Engineer: The target is a bacterial DUF1330 domain-containing protein, with this sequence: MSDPTMYLIVNSTMIPGKMEQMQNYASQVTPLLLKGGGEMIARYGVVEQMNGEGGPKAIAVMKFPSGQAIKEALSTDEFKALSVLRDEAFSRVDQMICSAL

The starting minibinder is: SIDELYIQLFVAVDNFQLSFIFFMEYLREVNDDDDDDDEDNDSALEDDLRYFIKQYREFTKQIAELLEAIEEELQQ

Analyst: Every structure here is computed, and every statement about binding comes from a prediction rather than a measurement.

Engineer: What happens with leucine 18 to alanine and arginine 28 to lysine in the binder's first helix?

Analyst: Predicted affinity holds steady, so we keep the starting design. Ala18 still touches the target's Arg43 but no longer reaches its Met22. Lys28 hydrogen-bonds to the target's backbone at Val47, where arginine used Val46.

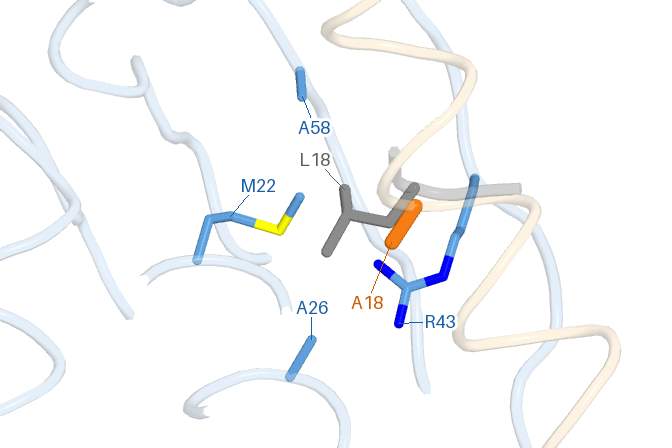
Leucine 18 to alanine near the target's Met22 and Arg43, with the old side chain gray, the new one orange and target residues blue. The close-ups each come from a single predicted structure, whose polar contacts are dashed; the description keeps to bonds found in a majority of the models.

Engineer: And leucine 18 to glutamate with glutamate 29 to glutamine?

Analyst: Predicted binding is about the same, and neither is kept. Glu18 preserves leucine's contacts and adds a salt bridge to the target's Arg43, while Gln29 loses a marginal contact with its Lys57. The new charge pair may only repay the cost of taking glutamate out of water.

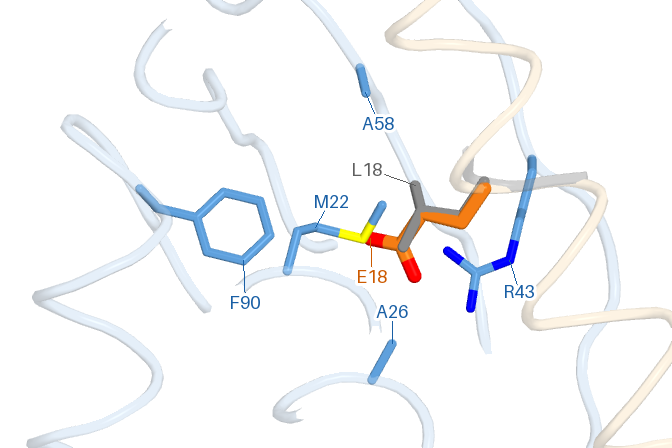
Leucine 18 to glutamate beside the target's Met22, Ala26 and Arg43.

Engineer: In the second helix, what about leucine 45 to isoleucine and phenylalanine 52 to tyrosine?

Analyst: They leave predicted affinity essentially unchanged and are set aside. Leu45 only grazed the target's Pro16, so isoleucine has little to lose. Tyr52 rests its ring against the target's Met19, as phenylalanine did.

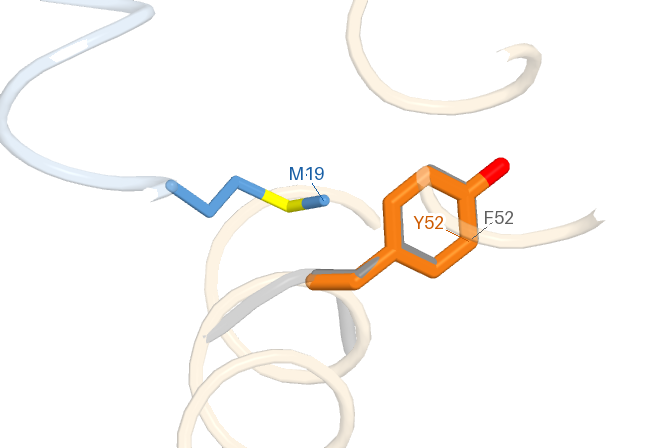
Phenylalanine 52 to tyrosine next to the target's Met19.

Engineer: What does phenylalanine 20 to glycine do?

Analyst: It makes no real difference to predicted binding, and the starting design stays. Neither residue has a lasting contact with the target. Glycine generally destabilizes helices, but no penalty shows here.

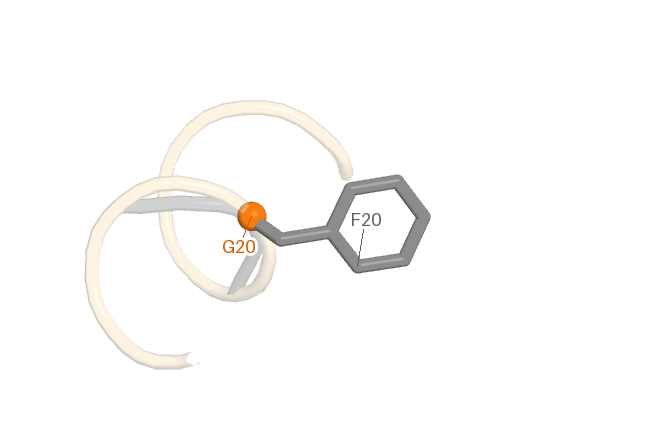
Phenylalanine 20 to glycine, with no target residue close enough to draw.

Engineer: How about tyrosine 51 to alanine, in the second helix?

Analyst: Predicted affinity rises sharply, and this becomes the working design. Tyrosine lay against the target's Met19, Glu20 and Gln23. Alanine still touches Met19 and Glu20, and its backbone now hydrogen-bonds to Gln23. The binder's Lys54 also gains a salt bridge to the target's Glu20, although its Arg28 loses a hydrogen bond. The bulky ring probably kept the helix from settling against the target.

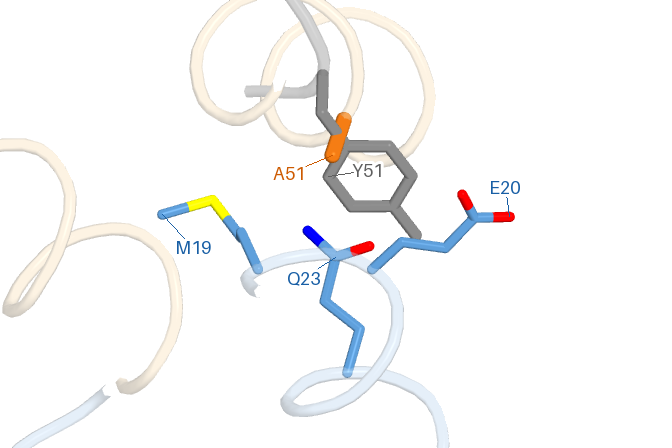
Tyrosine 51 to alanine facing the target's Met19, Glu20 and Gln23.

Engineer: Next come asparagine 15 to phenylalanine, leucine 18 to methionine, serine 19 to alanine and aspartate 48 to tyrosine.

Analyst: That set is predicted to weaken binding greatly and is dropped. No reliable bound arrangement emerges, so only the old contacts can guide us. Asn15 and Leu18 lay against the target's Ala26 and Met22, Ser19 hydrogen-bonded to its Gln23, and Asp48 to its backbone from Gly17 to Met19. Losing those polar partners could matter, but no single substitution can be blamed.

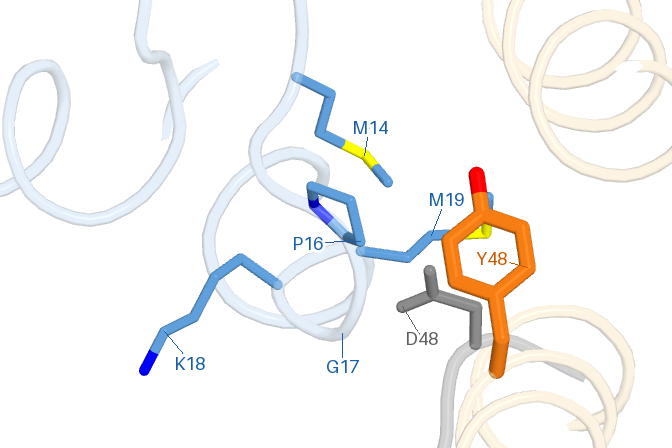
Aspartate 48 to tyrosine, laid onto the earlier design's pose, near the target's Gly17, Lys18 and Met19.

Engineer: What of glutamine 17 to leucine, glutamate 25 to lysine, arginine 28 to histidine and phenylalanine 52 to histidine?

Analyst: Predicted affinity falls steeply, so we discard them. The original residues touched the target's Arg43, Lys57, Val47 and Met19, respectively, and the new design cannot be placed with confidence. A lysine facing the target's Lys57 might be repelled, though that is only one possibility.

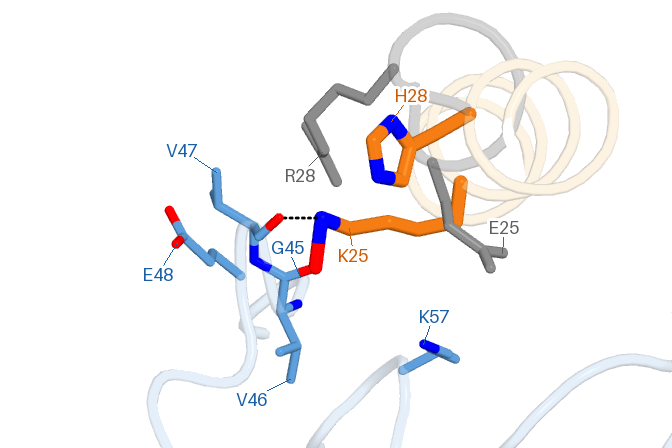
Glutamate 25 to lysine and arginine 28 to histidine near the target's Val47 and Lys57.

Engineer: Suppose we combine leucine 18 to glutamate, phenylalanine 22 to leucine, tyrosine 26 to threonine and phenylalanine 52 to threonine.

Analyst: Predicted binding is much weaker, and the working design stands. Phe22 filled a pocket formed by the target's Thr13, Met14, Met22, Ala58 and Phe90, whereas leucine reaches only the methionines. The threonines scarcely touch the target's Met14 and Met19, which the old rings covered. Glu18 forms its salt bridge again and was tolerated before, so the lost aromatic packing is the likelier cause.

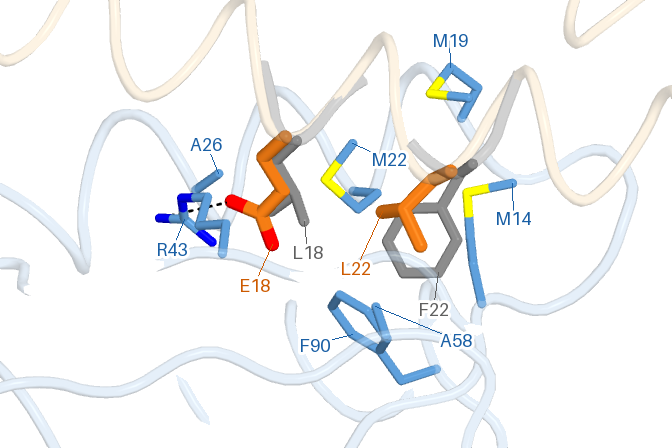
Phenylalanine 22 to leucine and leucine 18 to glutamate among the target's Met14, Met22, Arg43 and Phe90.

Engineer: And aspartate 14 to lysine, phenylalanine 22 to tyrosine, arginine 28 to alanine and aspartate 48 to asparagine?

Analyst: Together they bring a large fall in predicted affinity and are not kept. Tyr22 stays in the pocket and adds hydrogen bonds to the target's Ser12. However, Lys14 gives up the salt bridge to the target's Arg43, Ala28 loses touch with its Val47, and Asn48 lacks aspartate's bonds to its backbone. Removing both negative charges plausibly outweighs any gain.

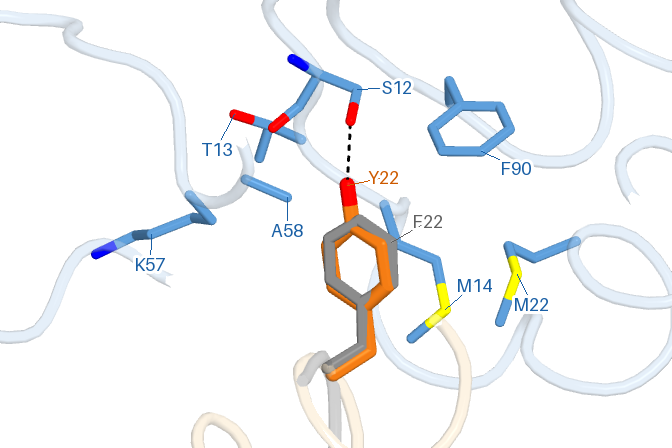
Phenylalanine 22 to tyrosine beside the target's Ser12, Met14 and Phe90.

Engineer: What about aspartate 48 to phenylalanine by itself?

Analyst: It is predicted to weaken binding, so aspartate stays. Phenylalanine cannot replace the hydrogen bonds to the target's loop backbone and makes no stable contact. The binder's Ala44 and Ala51 also lose their packing. I infer that Asp48 anchors the second helix, its carboxylate suiting exposed backbone amides.

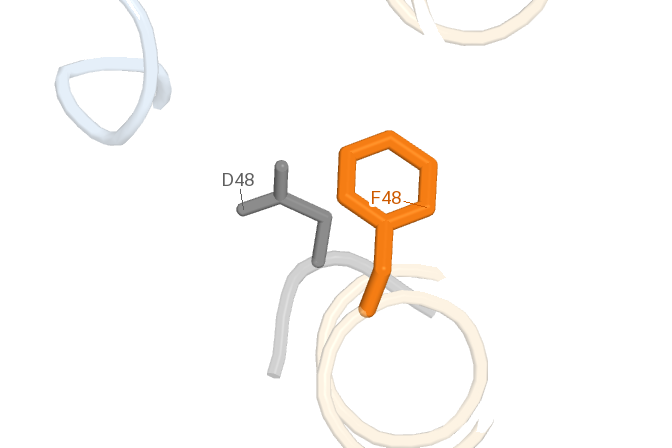
Aspartate 48 to phenylalanine, with the old binder laid onto the new pose and no target residue close enough to draw.

Engineer: How do valine 11 to threonine and lysine 61 to isoleucine fare?

Analyst: Predicted affinity rises, and both enter the working design. Val11 touched only the target's Pro31, while the similarly sized but more polar threonine also meets its Ser27 and Thr30. The binder's Ile7 gains packing against the target's Pro31 and Lys35, and its Asn15 bonds to the target's Ser27 backbone. Position 61 stays off the interface, so Thr11 is the likelier contributor, though the two are not separated.

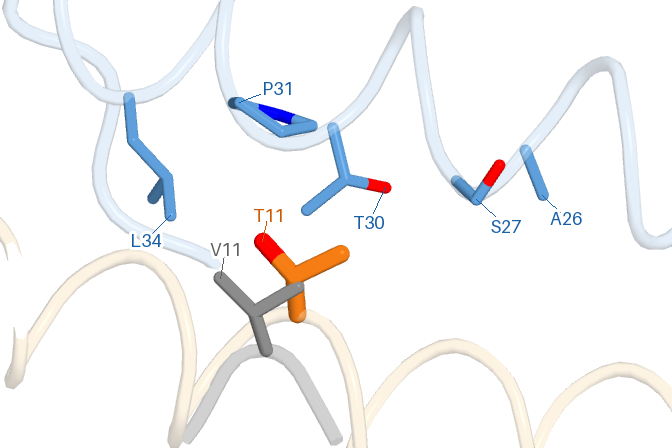
Valine 11 to threonine against the target's Ser27, Thr30 and Pro31.

Engineer: Now take glutamine 17 to asparagine, leucine 18 to histidine, glutamate 25 to phenylalanine and tyrosine 26 to phenylalanine.

Analyst: These are predicted to weaken binding severely and are left behind. His18 adds a hydrogen bond to the target's Arg43, but the shorter Asn17 no longer reaches that residue. Phe25 still touches the target's Lys57. Phe26, lacking a hydroxyl, loses the bond to the target's Ile15 backbone, along with packing against its Met14. The harm may be spread over several positions.

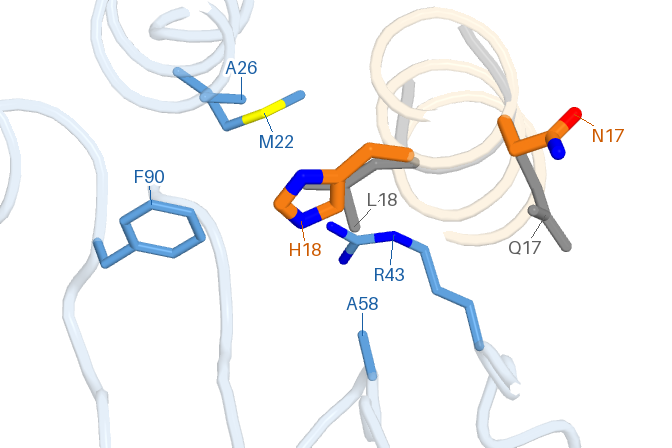
Leucine 18 to histidine and glutamine 17 to asparagine near the target's Met22 and Arg43.

Engineer: What follows from tyrosine 26 to glutamate, glutamate 29 to aspartate, alanine 44 to aspartate and glutamine 55 to phenylalanine?

Analyst: Predicted affinity hardly moves, and the working design is unchanged. Glu26 merely brushes the loop that tyrosine held, Asp29 loses a salt bridge to the target's Lys57, and Phe55 loses a hydrogen bond to its Gln23. Asp44 adds contact with the target's Gly17 alongside Pro16. The contacts don't readily explain why so many losses are tolerated.

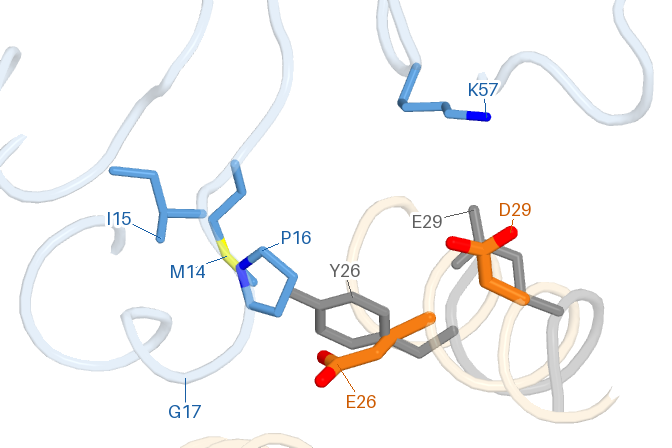
Tyrosine 26 to glutamate and glutamate 29 to aspartate near the target's Met14, Pro16 and Lys57.

Engineer: And glutamine 55 to phenylalanine alone?

Analyst: Predicted affinity falls, so glutamine stays. The ring touches the target's Gln23 but cannot hydrogen-bond to it as the amide did, and the binder's Tyr26 loses its hold on the target's Met14 and Ile15. The accompanying substitutions in the previous design presumably offset this cost.

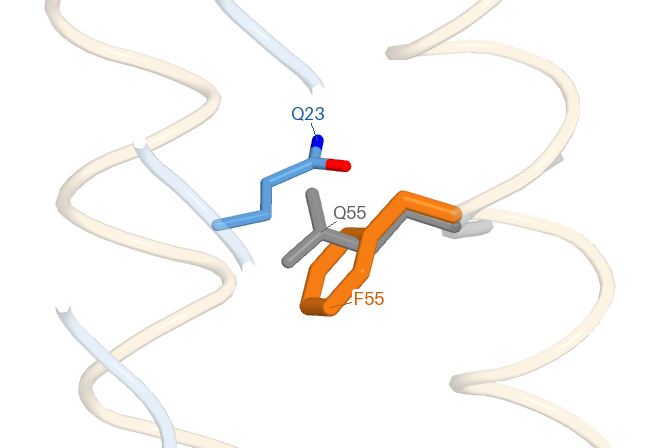
Glutamine 55 to phenylalanine beside the target's Gln23.

Engineer: What about isoleucine 7 to glutamine with alanine 51 to asparagine?

Analyst: The pair is predicted to weaken binding substantially, and we drop it. Gln7 gives up isoleucine's nonpolar packing against the target's Pro31 and Lys35. Asn51 keeps contact with the target's Met19 but loses its Glu20 and the backbone bond to its Gln23. That fits limited room at position 51, though either substitution could be responsible.

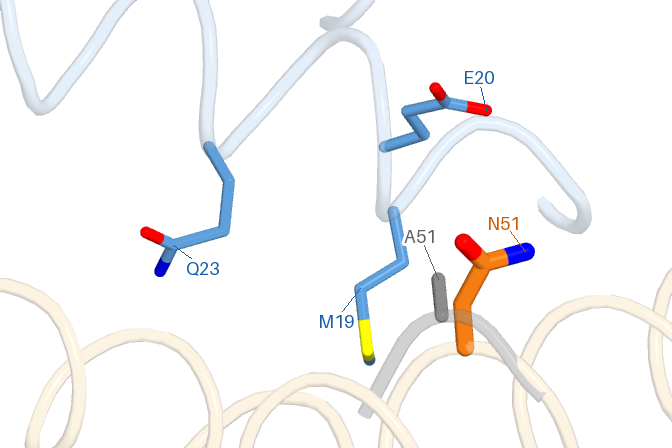
Alanine 51 to asparagine facing the target's Met19, Glu20 and Gln23.

Engineer: Consider glutamate 4 to phenylalanine, aspartate 14 to arginine, phenylalanine 22 to tyrosine and arginine 28 to methionine.

Analyst: Predicted affinity drops a long way, and none is carried forward. There is no trustworthy model of this complex. Asp14 had paired with the target's Arg43, so arginine would put like charges together. That is a reasonable suspect, but the residues that met the target's Lys35, Val47 and the pocket at its Phe90 change too.

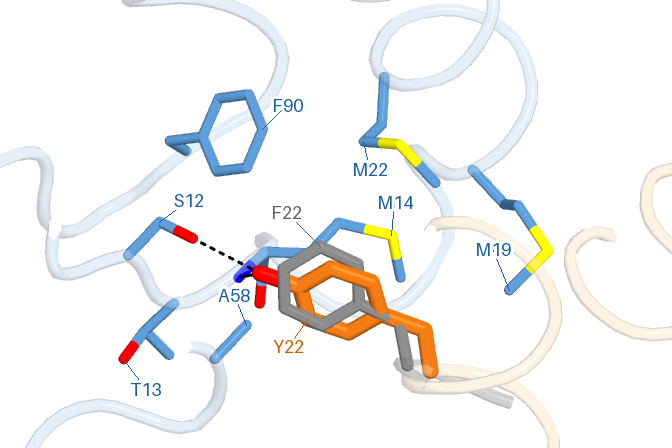
Phenylalanine 22 to tyrosine among the target's Ser12, Met14, Met22 and Phe90.

Engineer: How about alanine 51 to isoleucine with phenylalanine 52 to tyrosine?

Analyst: They are predicted to weaken binding and are not adopted. Ile51 touches the target's Met19 and Glu20, but the backbone bond to its Gln23 disappears, as does the salt bridge from the binder's Lys54. Tyr52 keeps its contact and was tolerated earlier, which points to the extra bulk at 51.

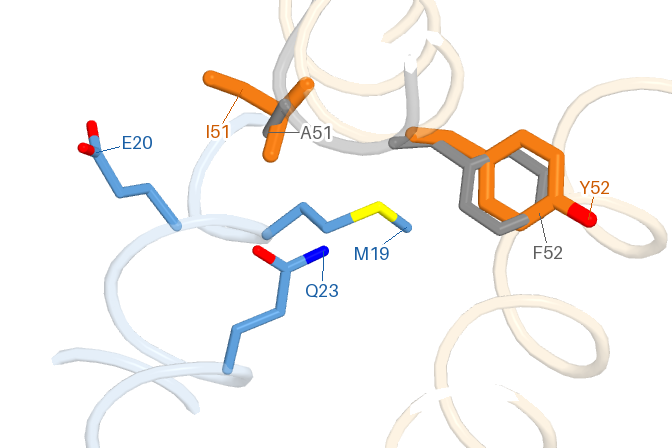
Alanine 51 to isoleucine and phenylalanine 52 to tyrosine near the target's Met19, Glu20 and Gln23.

Engineer: What does threonine 11 to alanine do?

Analyst: It lowers predicted affinity, so threonine remains. Alanine still meets the target's Thr30 and Pro31 but not its Ser27, and the binder's Asn15 and Tyr26 lose their bonds to the target's backbone. Threonine seems to help seat the first helix.

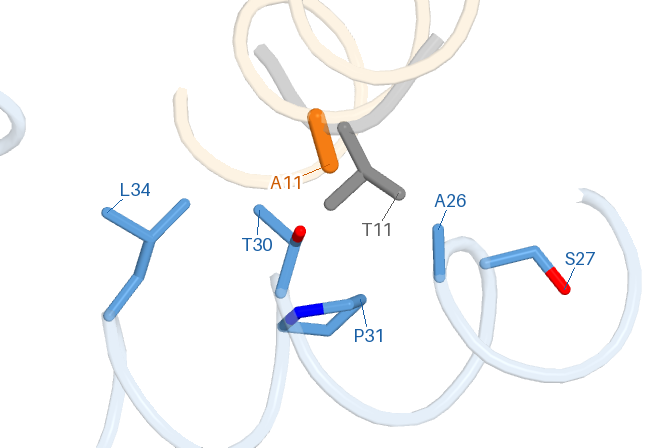
Threonine 11 to alanine against the target's Ser27, Thr30 and Pro31.

Engineer: And glutamate 25 to isoleucine, alanine 44 to aspartate, leucine 49 to tyrosine and threonine 60 to lysine?

Analyst: These are predicted to strengthen binding, and all join the working design. Ile25 keeps contact with the target's Lys57 and adds its Gly45, where a nonpolar side chain may lie well against the strand. Asp44 again reaches the target's Gly17 as well as Pro16. Positions 49 and 60 stay clear of the target, and the binder's Asp14 and Ser19 lose hydrogen bonds. The gain cannot be assigned to one substitution.

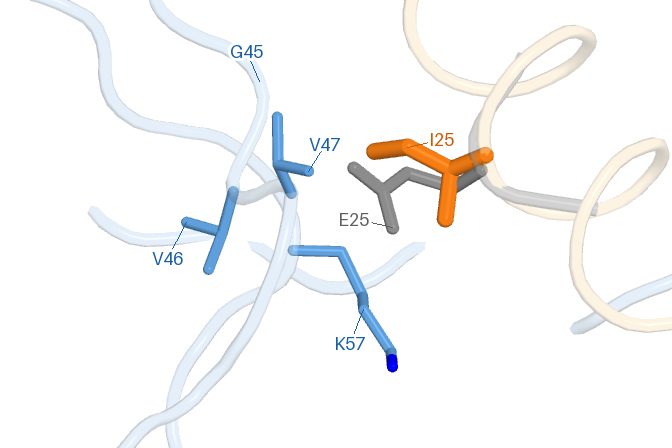
Glutamate 25 to isoleucine beside the target's Gly45 and Lys57.

Engineer: Which design is best overall?

Analyst: That one, which has a confidently modelled interface and is predicted to bind far more strongly than the start. It carries Thr11, Ile25, Asp44, Tyr49, Ala51, Lys60 and Ile61: SIDELYIQLFTAVDNFQLSFIFFMIYLREVNDDDDDDDEDNDSDLEDDYRAFIKQYREFKIQIAELLEAIEEELQQ

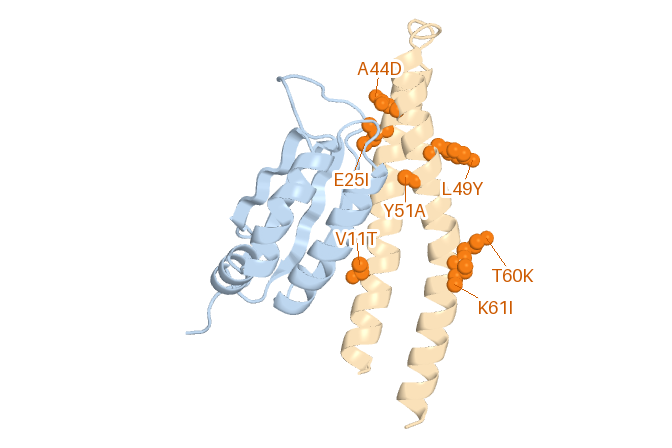
The final complex, with the target pale blue, the binder pale orange and side chains that differ from the start as orange spheres.

Engineer: So what does this target want from a binder?

Analyst: On the first helix, the predictions favor Phe22 in the pocket by the target's Met14 and Phe90, Asp14 opposite its Arg43, and Ile7 and Thr11 around its Pro31. Ile25 is compatible with the strand surface, and position 18 tolerates some variety. Apart from Thr11, that evidence comes from combined substitutions.

On the second helix, they favor a small Ala51 against the target's Met19 and Glu20, Asp48 bonding to its loop backbone, and Gln55 pairing with its Gln23. Phenylalanine or tyrosine at 52 covers the target's Met19.

They argue against anything larger than alanine at 51, alanine at 11, and phenylalanine replacing the hydrogen-bonding residues at 48 or 55. More tentatively, they disfavor a positive charge at 14 and the loss of aromatic packing at 22 and 52.